The target is a CdiI immunity protein domain-containing protein from Rossellomorea marisflavi.

Target sequence: MNLESKLEMFKYFLECYFNESANYEGLEELVNVFNEEQIDYRIRLYKELTYILNADHIDYAQDFIWIYGKRKMSKDKVYWLIELIQENVKTY

Starting nanobody (VHH), numbered sequentially along the chain: EVQLVESGGGLVQAGGSLGLSCSASGLTFSSNAMGWYRQAPGKQREFVARIYTTGLTSYADTVKGRFTISRDNAKNTVYLQMNSLKPEDTAVYYCSSETYDGNEYWGQGTLVTVSS

In silico complex, binder last:
Amino acid sequence: MNLESKLEMFKYFLECYFNESANYEGLEELVNVFNEEQIDYRIRLYKELTYILNADHIDYAQDFIWIYGKRKMSKDKVYWLIELIQENVKTY
Amino acid sequence: EVQLVESGGGLVQAGGSLGLSCSASGLTFSSNAMGWYRQAPGKQREFVARIYTTGLTSYADTVKGRFTISRDNAKNTVYLQMNSLKPEDTAVYYCSSETYDGNEYWGQGTLVTVSS
Repeated sequence: MNLESKLEMFKYFLECYFNESANYEGLEELVNVFNEEQIDYRIRLYKELTYILNADHIDYAQDFIWIYGKRKMSKDKVYWLIELIQENVKTY
Repeated sequence: EVQLVESGGGLVQAGGSLGLSCSASGLTFSSNAMGWYRQAPGKQREFVARIYTTGLTSYADTVKGRFTISRDNAKNTVYLQMNSLKPEDTAVYYCSSETYDGNEYWGQGTLVTVSS
């Protein structure tokens, strides 16, 4: 299974929530809106982001965010993004 | 000091195929996203394809399924395989290089003409 297929919920989040028109200041509110999604979507997002961190795929995540989120992010900003999402997404 | 040199352009009949190459020098090739843009007469330059440092790719909707971008980091070369060519694909094709800090480099272009 390739890495893109393991990140389908992160892709959905980037395309539908944290997309071209979003900004960093509004990110926490976007995650709060995402908490209205089905519980399995929220759990999957959390787990996919954990996989990026545990497998040290930050370079891949940068390109992934450029492709699907339409923005170039530094590695430090990608870590910040993941932490913010994981702190605010409700997996229960 | 950075140079991007395209090759492979020419005349091809509609429905045919053509492969473009771009050789890069004066940069750390493996650290750059590489891409192709095109400019038809009287039109603005438009995005065609990009290949990222990790091997991910993106394509303009007008070329998806027909064009394939690839890279060979050992040869500092990016390729564009163009299949099922249409007269609308006629343009000067430019190789590009981009970094995450915003540096951009461009080649001089290679002309592709697609005739019926």

Nothing here is measured in the lab: every structure and every outcome is a computational prediction.

T54N is predicted to be strongly deleterious. In the starting design, Thr54 of CDR2 rests against the target's Asp59, Tyr60 and Asp63, and hydrogen bonds to Asp63 through both backbone and side chain. The asparagine variant has no reliable pose. Asparagine is also polar, but its longer amide probably cannot reproduce the fit of threonine's hydroxyl and methyl. The starting sequence remains the working design.

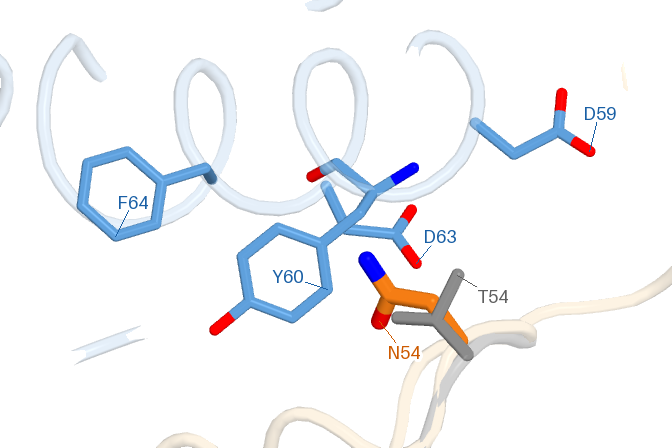
T54N laid onto the earlier pose, with the old side chain in gray, the new one in orange, and target Asp59, Tyr60, Asp63 and Phe64 in blue. Throughout, dashed lines are the polar contacts of just the one model drawn; only those that persist from model to model count as bonds in the text.

T57N/E98Q is expected to reduce affinity and is dropped. Binder Thr57 only grazes target Ile67, whereas Glu98 in CDR3 lies against target Trp66 and forms a salt bridge with Lys72. Glutamine keeps the shape of glutamate without the charge, so losing that bridge is a plausible cause. However, the variant cannot be placed with confidence, and the effects of the two mutations are not separated.

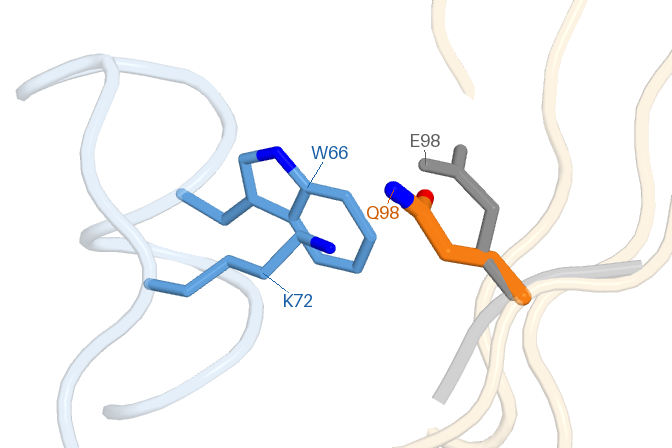
E98Q laid onto the earlier pose, with target Trp66 and Lys72.

Y52F/G102D is predicted to be neutral. Phe52 in CDR2 covers target Asp63, Trp66 and Ile67 as the tyrosine does. In CDR3, Asp102 forms a salt bridge with target Lys72, which glycine hardly reaches, but binder Thr54 loses its backbone hydrogen bond to Asp63. The gain and the loss may cancel, and the working design stays as it is.

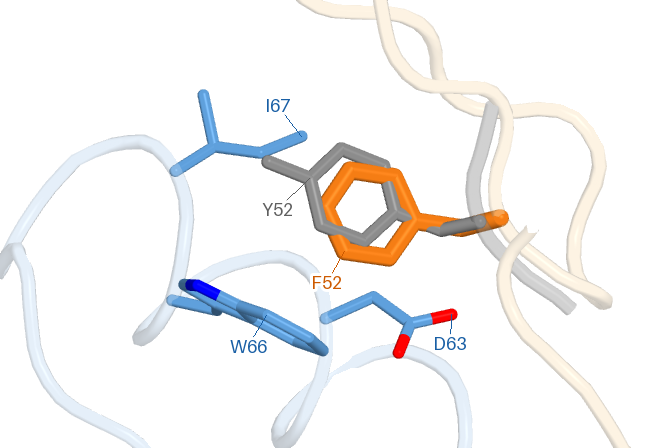
Y52F beside target Asp63, Trp66 and Ile67.

With T54R, the modelled interaction gets much weaker. A positive charge might seem suited to the target's Asp59 and Asp63, yet no dependable complex emerges. Binder Thr54 sits close against this helical surface, and the likely problem is that a long arginine cannot fit the same space while preserving the hydrogen bonds to Asp63. Threonine stays.

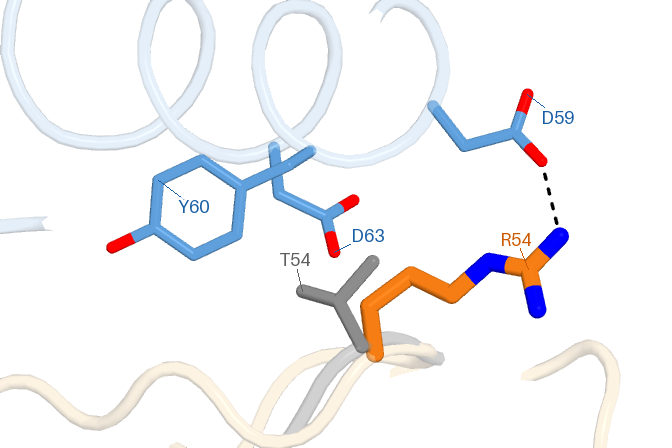
T54R with target Asp59, Tyr60 and Asp63.

Y100F is expected to reduce affinity sharply and is not kept. Tyr100 in CDR3 lies against target Gln62, Trp66 and Lys72, and hydrogen bonds to the backbone of Gln62 and Asp63 and to the Asp63 side chain. Phenylalanine lacks only the hydroxyl, yet the pose becomes uncertain. This suggests that the interface, as it stands in this design, depends on those hydrogen bonds.

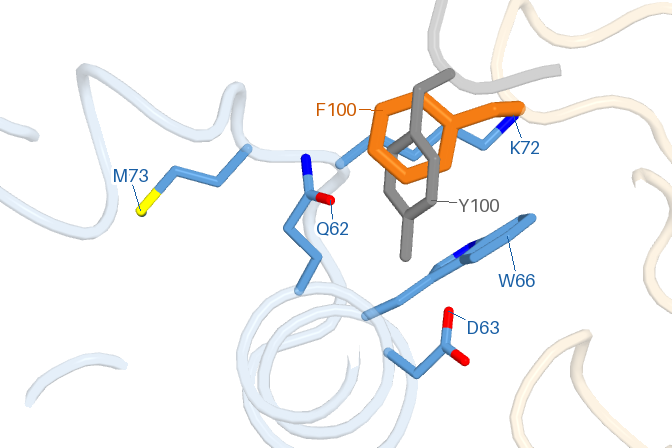
Y100F among target Gln62, Asp63, Trp66, Lys72 and Met73.

T54I is predicted to be deleterious. Isoleucine is branched like threonine, but it is larger and has no hydroxyl to offer target Asp63. No trustworthy pose shows its contacts, though the result suggests that branching alone is not enough at this position. The binder keeps Thr54.

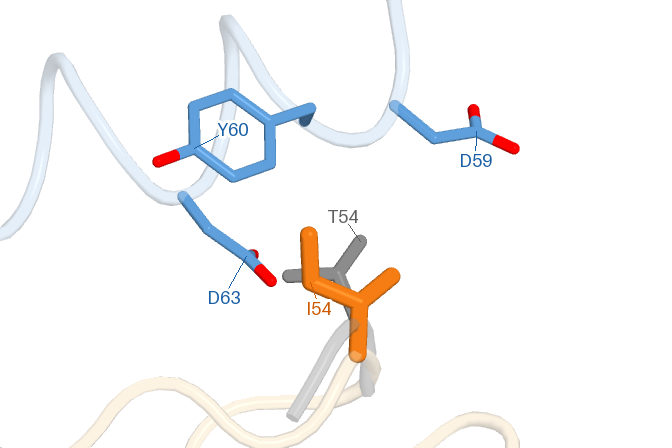
T54I next to target Asp59, Tyr60 and Asp63.

Y52L/Y100F makes the modelled interaction far weaker and is discarded. It removes the binder's Tyr52 ring from target Asp63, Trp66 and Ile67, along with the hydrogen-bonding hydroxyl of binder Tyr100, and leaves the binding mode unresolved. Y100F alone already causes a large predicted loss in this background, so little can be inferred about leucine at 52.

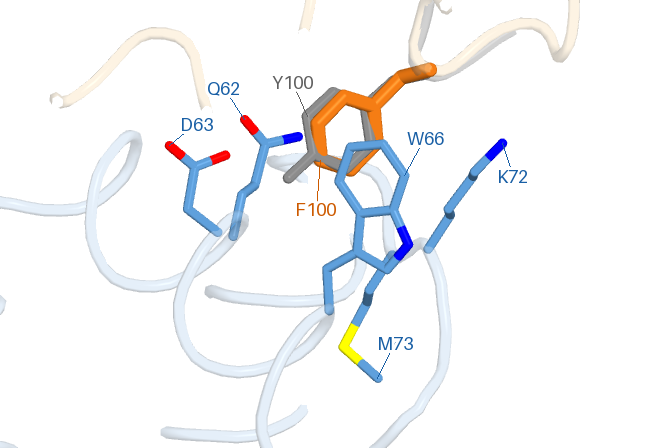
The Y100F mutation of this pair, with target Gln62, Asp63, Trp66, Lys72 and Met73.

T99D is expected to reduce affinity. Thr99 in CDR3 makes only glancing contact with target Lys72, and the aspartate variant has no convincing placement, so the contacts do not explain the loss. A negative charge directly beside binder Glu98 might disturb the loop. The mutation is left out.

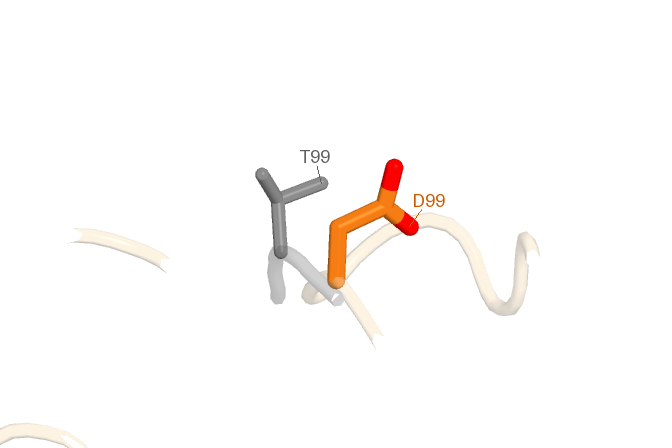
T99D, with no target residue near enough to draw.

For Y100N, the prediction is strongly deleterious. Asparagine can form hydrogen bonds, but it is probably too short to reach target Gln62 and Asp63 as tyrosine does, and it has no ring to lay against Trp66 and Lys72. The complex is no longer well defined, and the binder retains Tyr100.

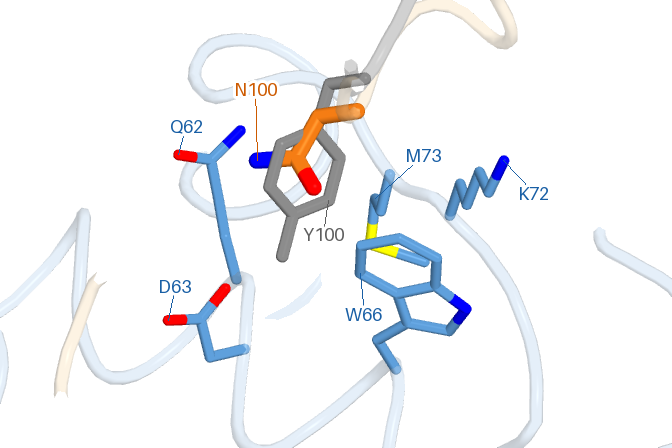
Y100N with target Gln62, Asp63, Trp66, Lys72 and Met73.

The modelled interaction gets much weaker with R50W. Arg50 in CDR2 leans on target Trp66. A second tryptophan could in principle stack there, but no credible pose supports that. The rigid, bulky ring may crowd a space that flexible arginine can adapt to, so the mutation is set aside.

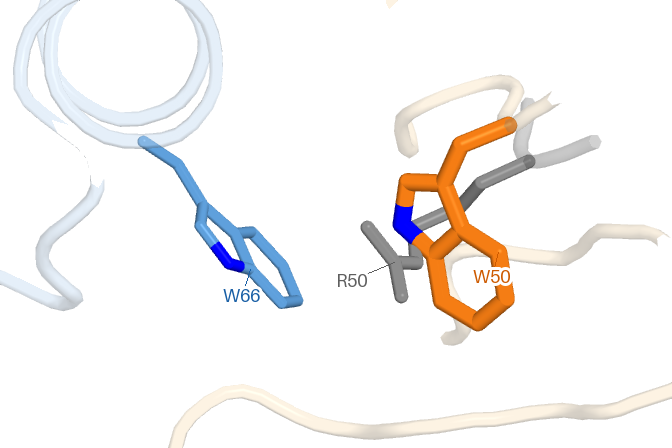
R50W beside target Trp66.

Y52M/T53R is expected to enhance affinity. Met52 keeps the tyrosine's contacts with target Asp63, Trp66 and Ile67. Where binder Thr53 only brushes Asp63, Arg53 forms salt bridges with target Asp59 and Asp63, lies along Asp59, and hydrogen bonds to its backbone and to Gln62. Elsewhere, binder Glu98 gains packing against target Lys72, while binder Arg50 loses its contact with Trp66. A cation reaching this acidic patch is the likeliest source of the gain, although neither mutation is tested alone. Both enter the working design.

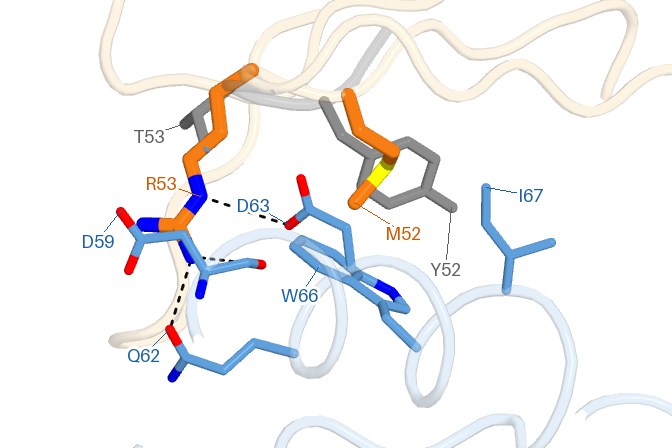
Y52M/T53R with target Asp59, Gln62, Asp63, Trp66 and Ile67.

Y100W is predicted to be deleterious relative to the new working design. Trp100 still meets target Gln62, Trp66 and Lys72, but the tyrosine's hydrogen bonds are gone, and binder Glu98 no longer packs against Lys72. The larger ring seems to unsettle neighbouring contacts without adding useful ones. Tyrosine is retained.

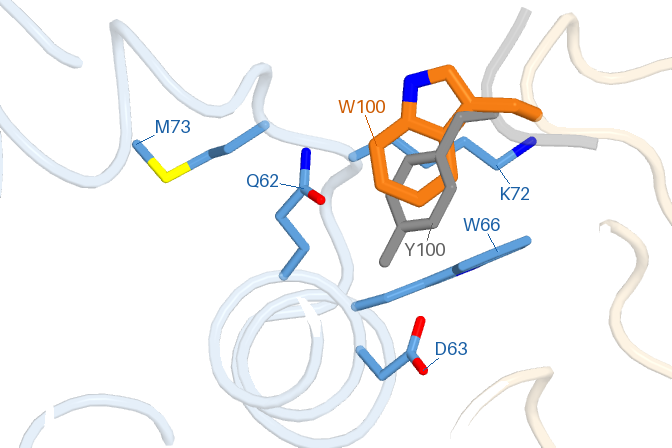
Y100W among target Gln62, Asp63, Trp66, Lys72 and Met73.

L56R is expected to reduce affinity greatly and is rejected. In the working design, Leu56 of CDR2 nestles among target Glu4, Tyr60, Asp63, Phe64 and Ile67. Despite the acidic neighbours, arginine yields no reliable pose. The aromatic and aliphatic residues probably form a hydrophobic seat in which a long, charged side chain is costly to bury.

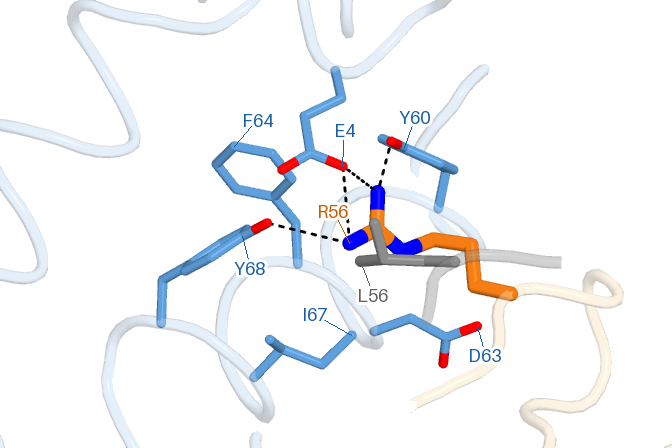
L56R with target Glu4, Tyr60, Asp63, Phe64, Ile67 and Tyr68.

With R53N/L56I, the modelled interaction becomes far weaker. Asparagine lacks the charge and reach that let binder Arg53 pair with target Asp59 and Asp63. Isoleucine keeps position 56 hydrophobic but changes the shape presented to target Tyr60, Phe64 and Ile67. The variant's placement is uncertain, and either mutation or both could be responsible. Neither is carried forward.

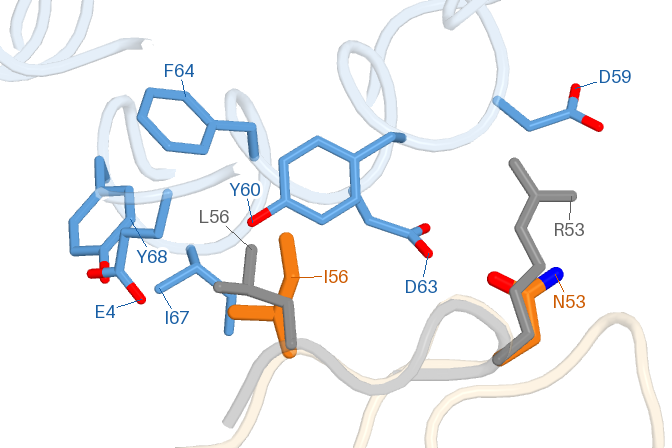
R53N/L56I with target Glu4, Asp59, Tyr60, Asp63, Phe64, Ile67 and Tyr68.

R53D is predicted to be highly deleterious. It puts a negative charge where the binder's arginine bridges to target Asp59 and Asp63, and no well-defined complex results. Lost salt bridges and repulsion between carboxylates are the natural explanation. Arg53 stays in the working design.

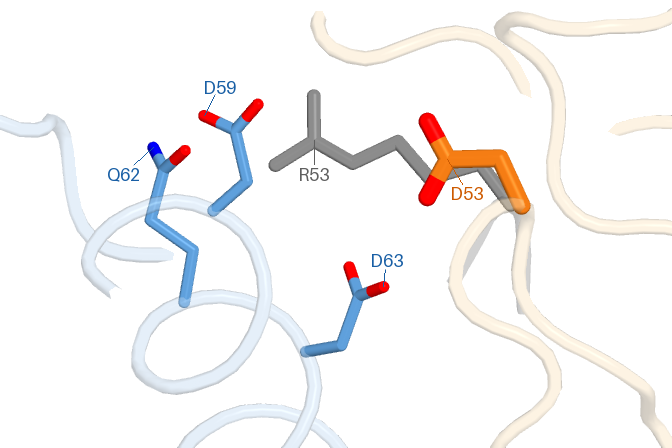
R53D laid onto the earlier pose, with target Asp59, Gln62 and Asp63.

Y100F, now made in the design carrying Met52 and Arg53, is predicted to be neutral. Phe100 gives up the hydrogen bonds but stays against target Gln62, Trp66 and Lys72, and also touches Met73. The same mutation is very costly in the starting design. One reading is that binder Arg53 now engages Gln62 and Asp63 well enough to make the hydroxyl dispensable. With nothing gained, Tyr100 remains.

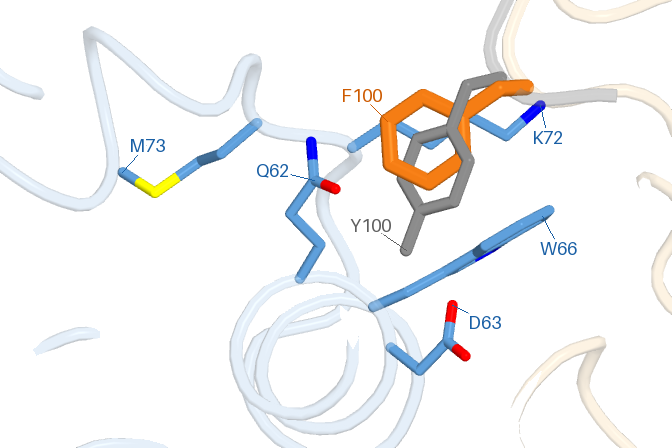
Y100F beside target Gln62, Asp63, Trp66, Lys72 and Met73.

L56V is expected to reduce affinity by a large margin. Valine is hydrophobic, but it is shorter than leucine and branches nearer the backbone, so it probably fails to fill the space by target Tyr60, Phe64 and Ile67. No dependable pose is available to confirm this. The binder keeps Leu56.

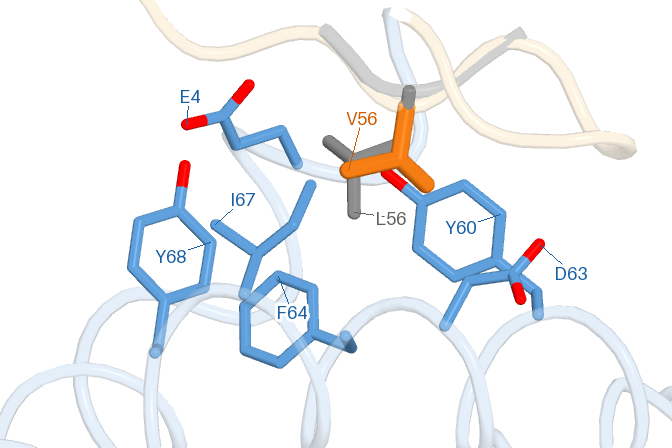
L56V with target Glu4, Tyr60, Asp63, Phe64, Ile67 and Tyr68.

With G102D alone, the modelled interaction gets stronger. Binder Gly102 scarcely contacts target Lys72, whereas Asp102 forms a salt bridge with it, joining binder Glu98 around the same positive charge. Unlike in Y52F/G102D, binder Thr54 keeps its backbone hydrogen bond, which may be why a benefit appears here, though the backgrounds also differ. Asp102 joins the working design.

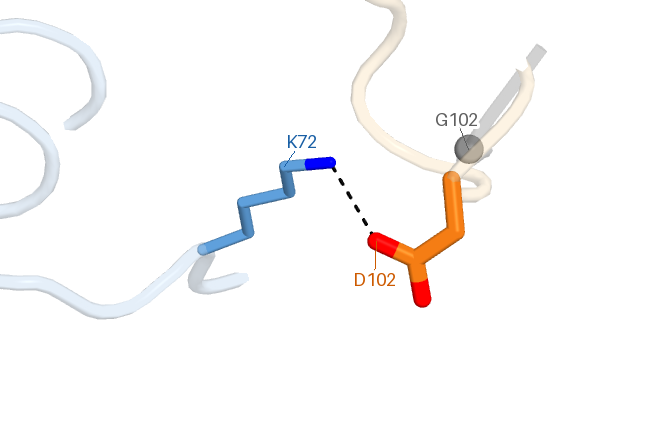
G102D next to target Lys72.

T99N is predicted to be beneficial and is adopted. In the working design, binder Thr99 now hydrogen bonds to target Lys72 through its backbone, and Asn99 does the same, so the contacts do not account for the gain. Asparagine may favor a suitable CDR3 conformation without the charge that T99D introduces, although those two variants have different backgrounds.

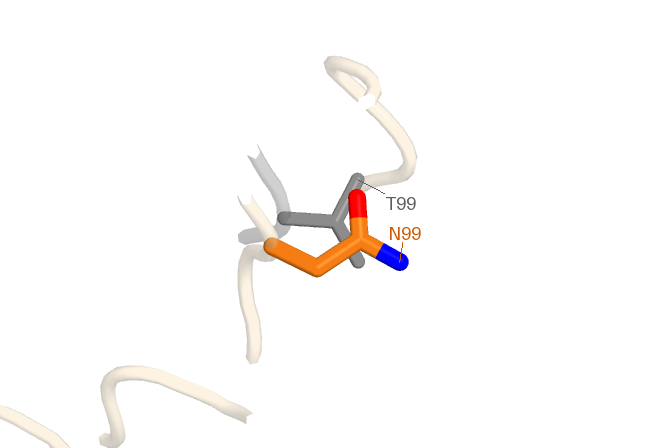
T99N, with no target residue close enough to be shown.

The best design overall carries Y52M/T53R/T99N/G102D. It is predicted to bind far better than the starting nanobody, and its interface is modelled with moderate confidence.

Final sequence: EVQLVESGGGLVQAGGSLGLSCSASGLTFSSNAMGWYRQAPGKQREFVARIMRTGLTSYADTVKGRFTISRDNAKNTVYLQMNSLKPEDTAVYYCSSENYDDNEYWGQGTLVTVSS

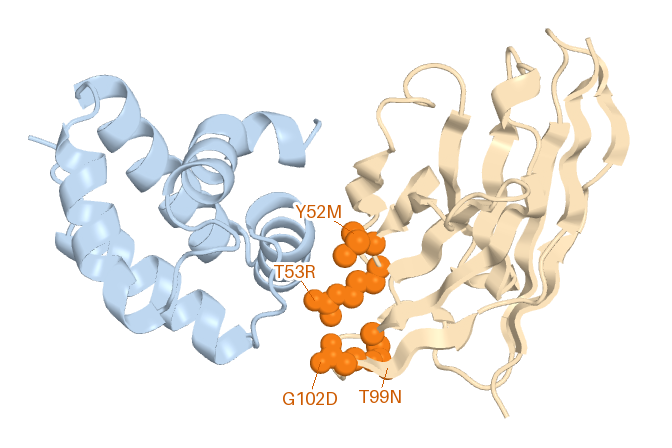
The whole final complex, with the target in pale blue, the binder in pale orange and the side chains that differ from the start as orange spheres.

The predictions favor a binder that covers the target's helical surface from Asp59 to Ile67 with CDR2 and reaches the loop residue Lys72 with CDR3. In CDR2, they favor a long cation, Arg53, facing target Asp59 and Asp63, and a compact hydroxyl-bearing Thr54 hydrogen bonded to Asp63. Binder position 56 prefers leucine against target Tyr60, Phe64 and Ile67. Position 52 supplies packing over target Trp66 and Ile67 and need not be aromatic, since methionine serves alongside Arg53. Binder Ala33 and Ser58 also touch Trp66 and Ile67, respectively, but are untested.

In CDR3, the predictions favor acidic side chains at 98 and 102 around target Lys72, a neutral asparagine at 99, and a tyrosine-sized ring at 100 against target Gln62, Trp66 and Lys72. Tyrosine is the safer choice there, because phenylalanine is tolerated only with Met52 and Arg53 in place.

On the binder, the predictions argue against aspartate at 53 or 99, tryptophan at 50 or 100, asparagine at 100, larger replacements for Thr54, and valine or arginine at 56. Complementary charge appears to help only where the side chain also fits: arginine is favored at 53 but strongly disfavored at 54 and 56, although all of these positions lie beside target Asp63.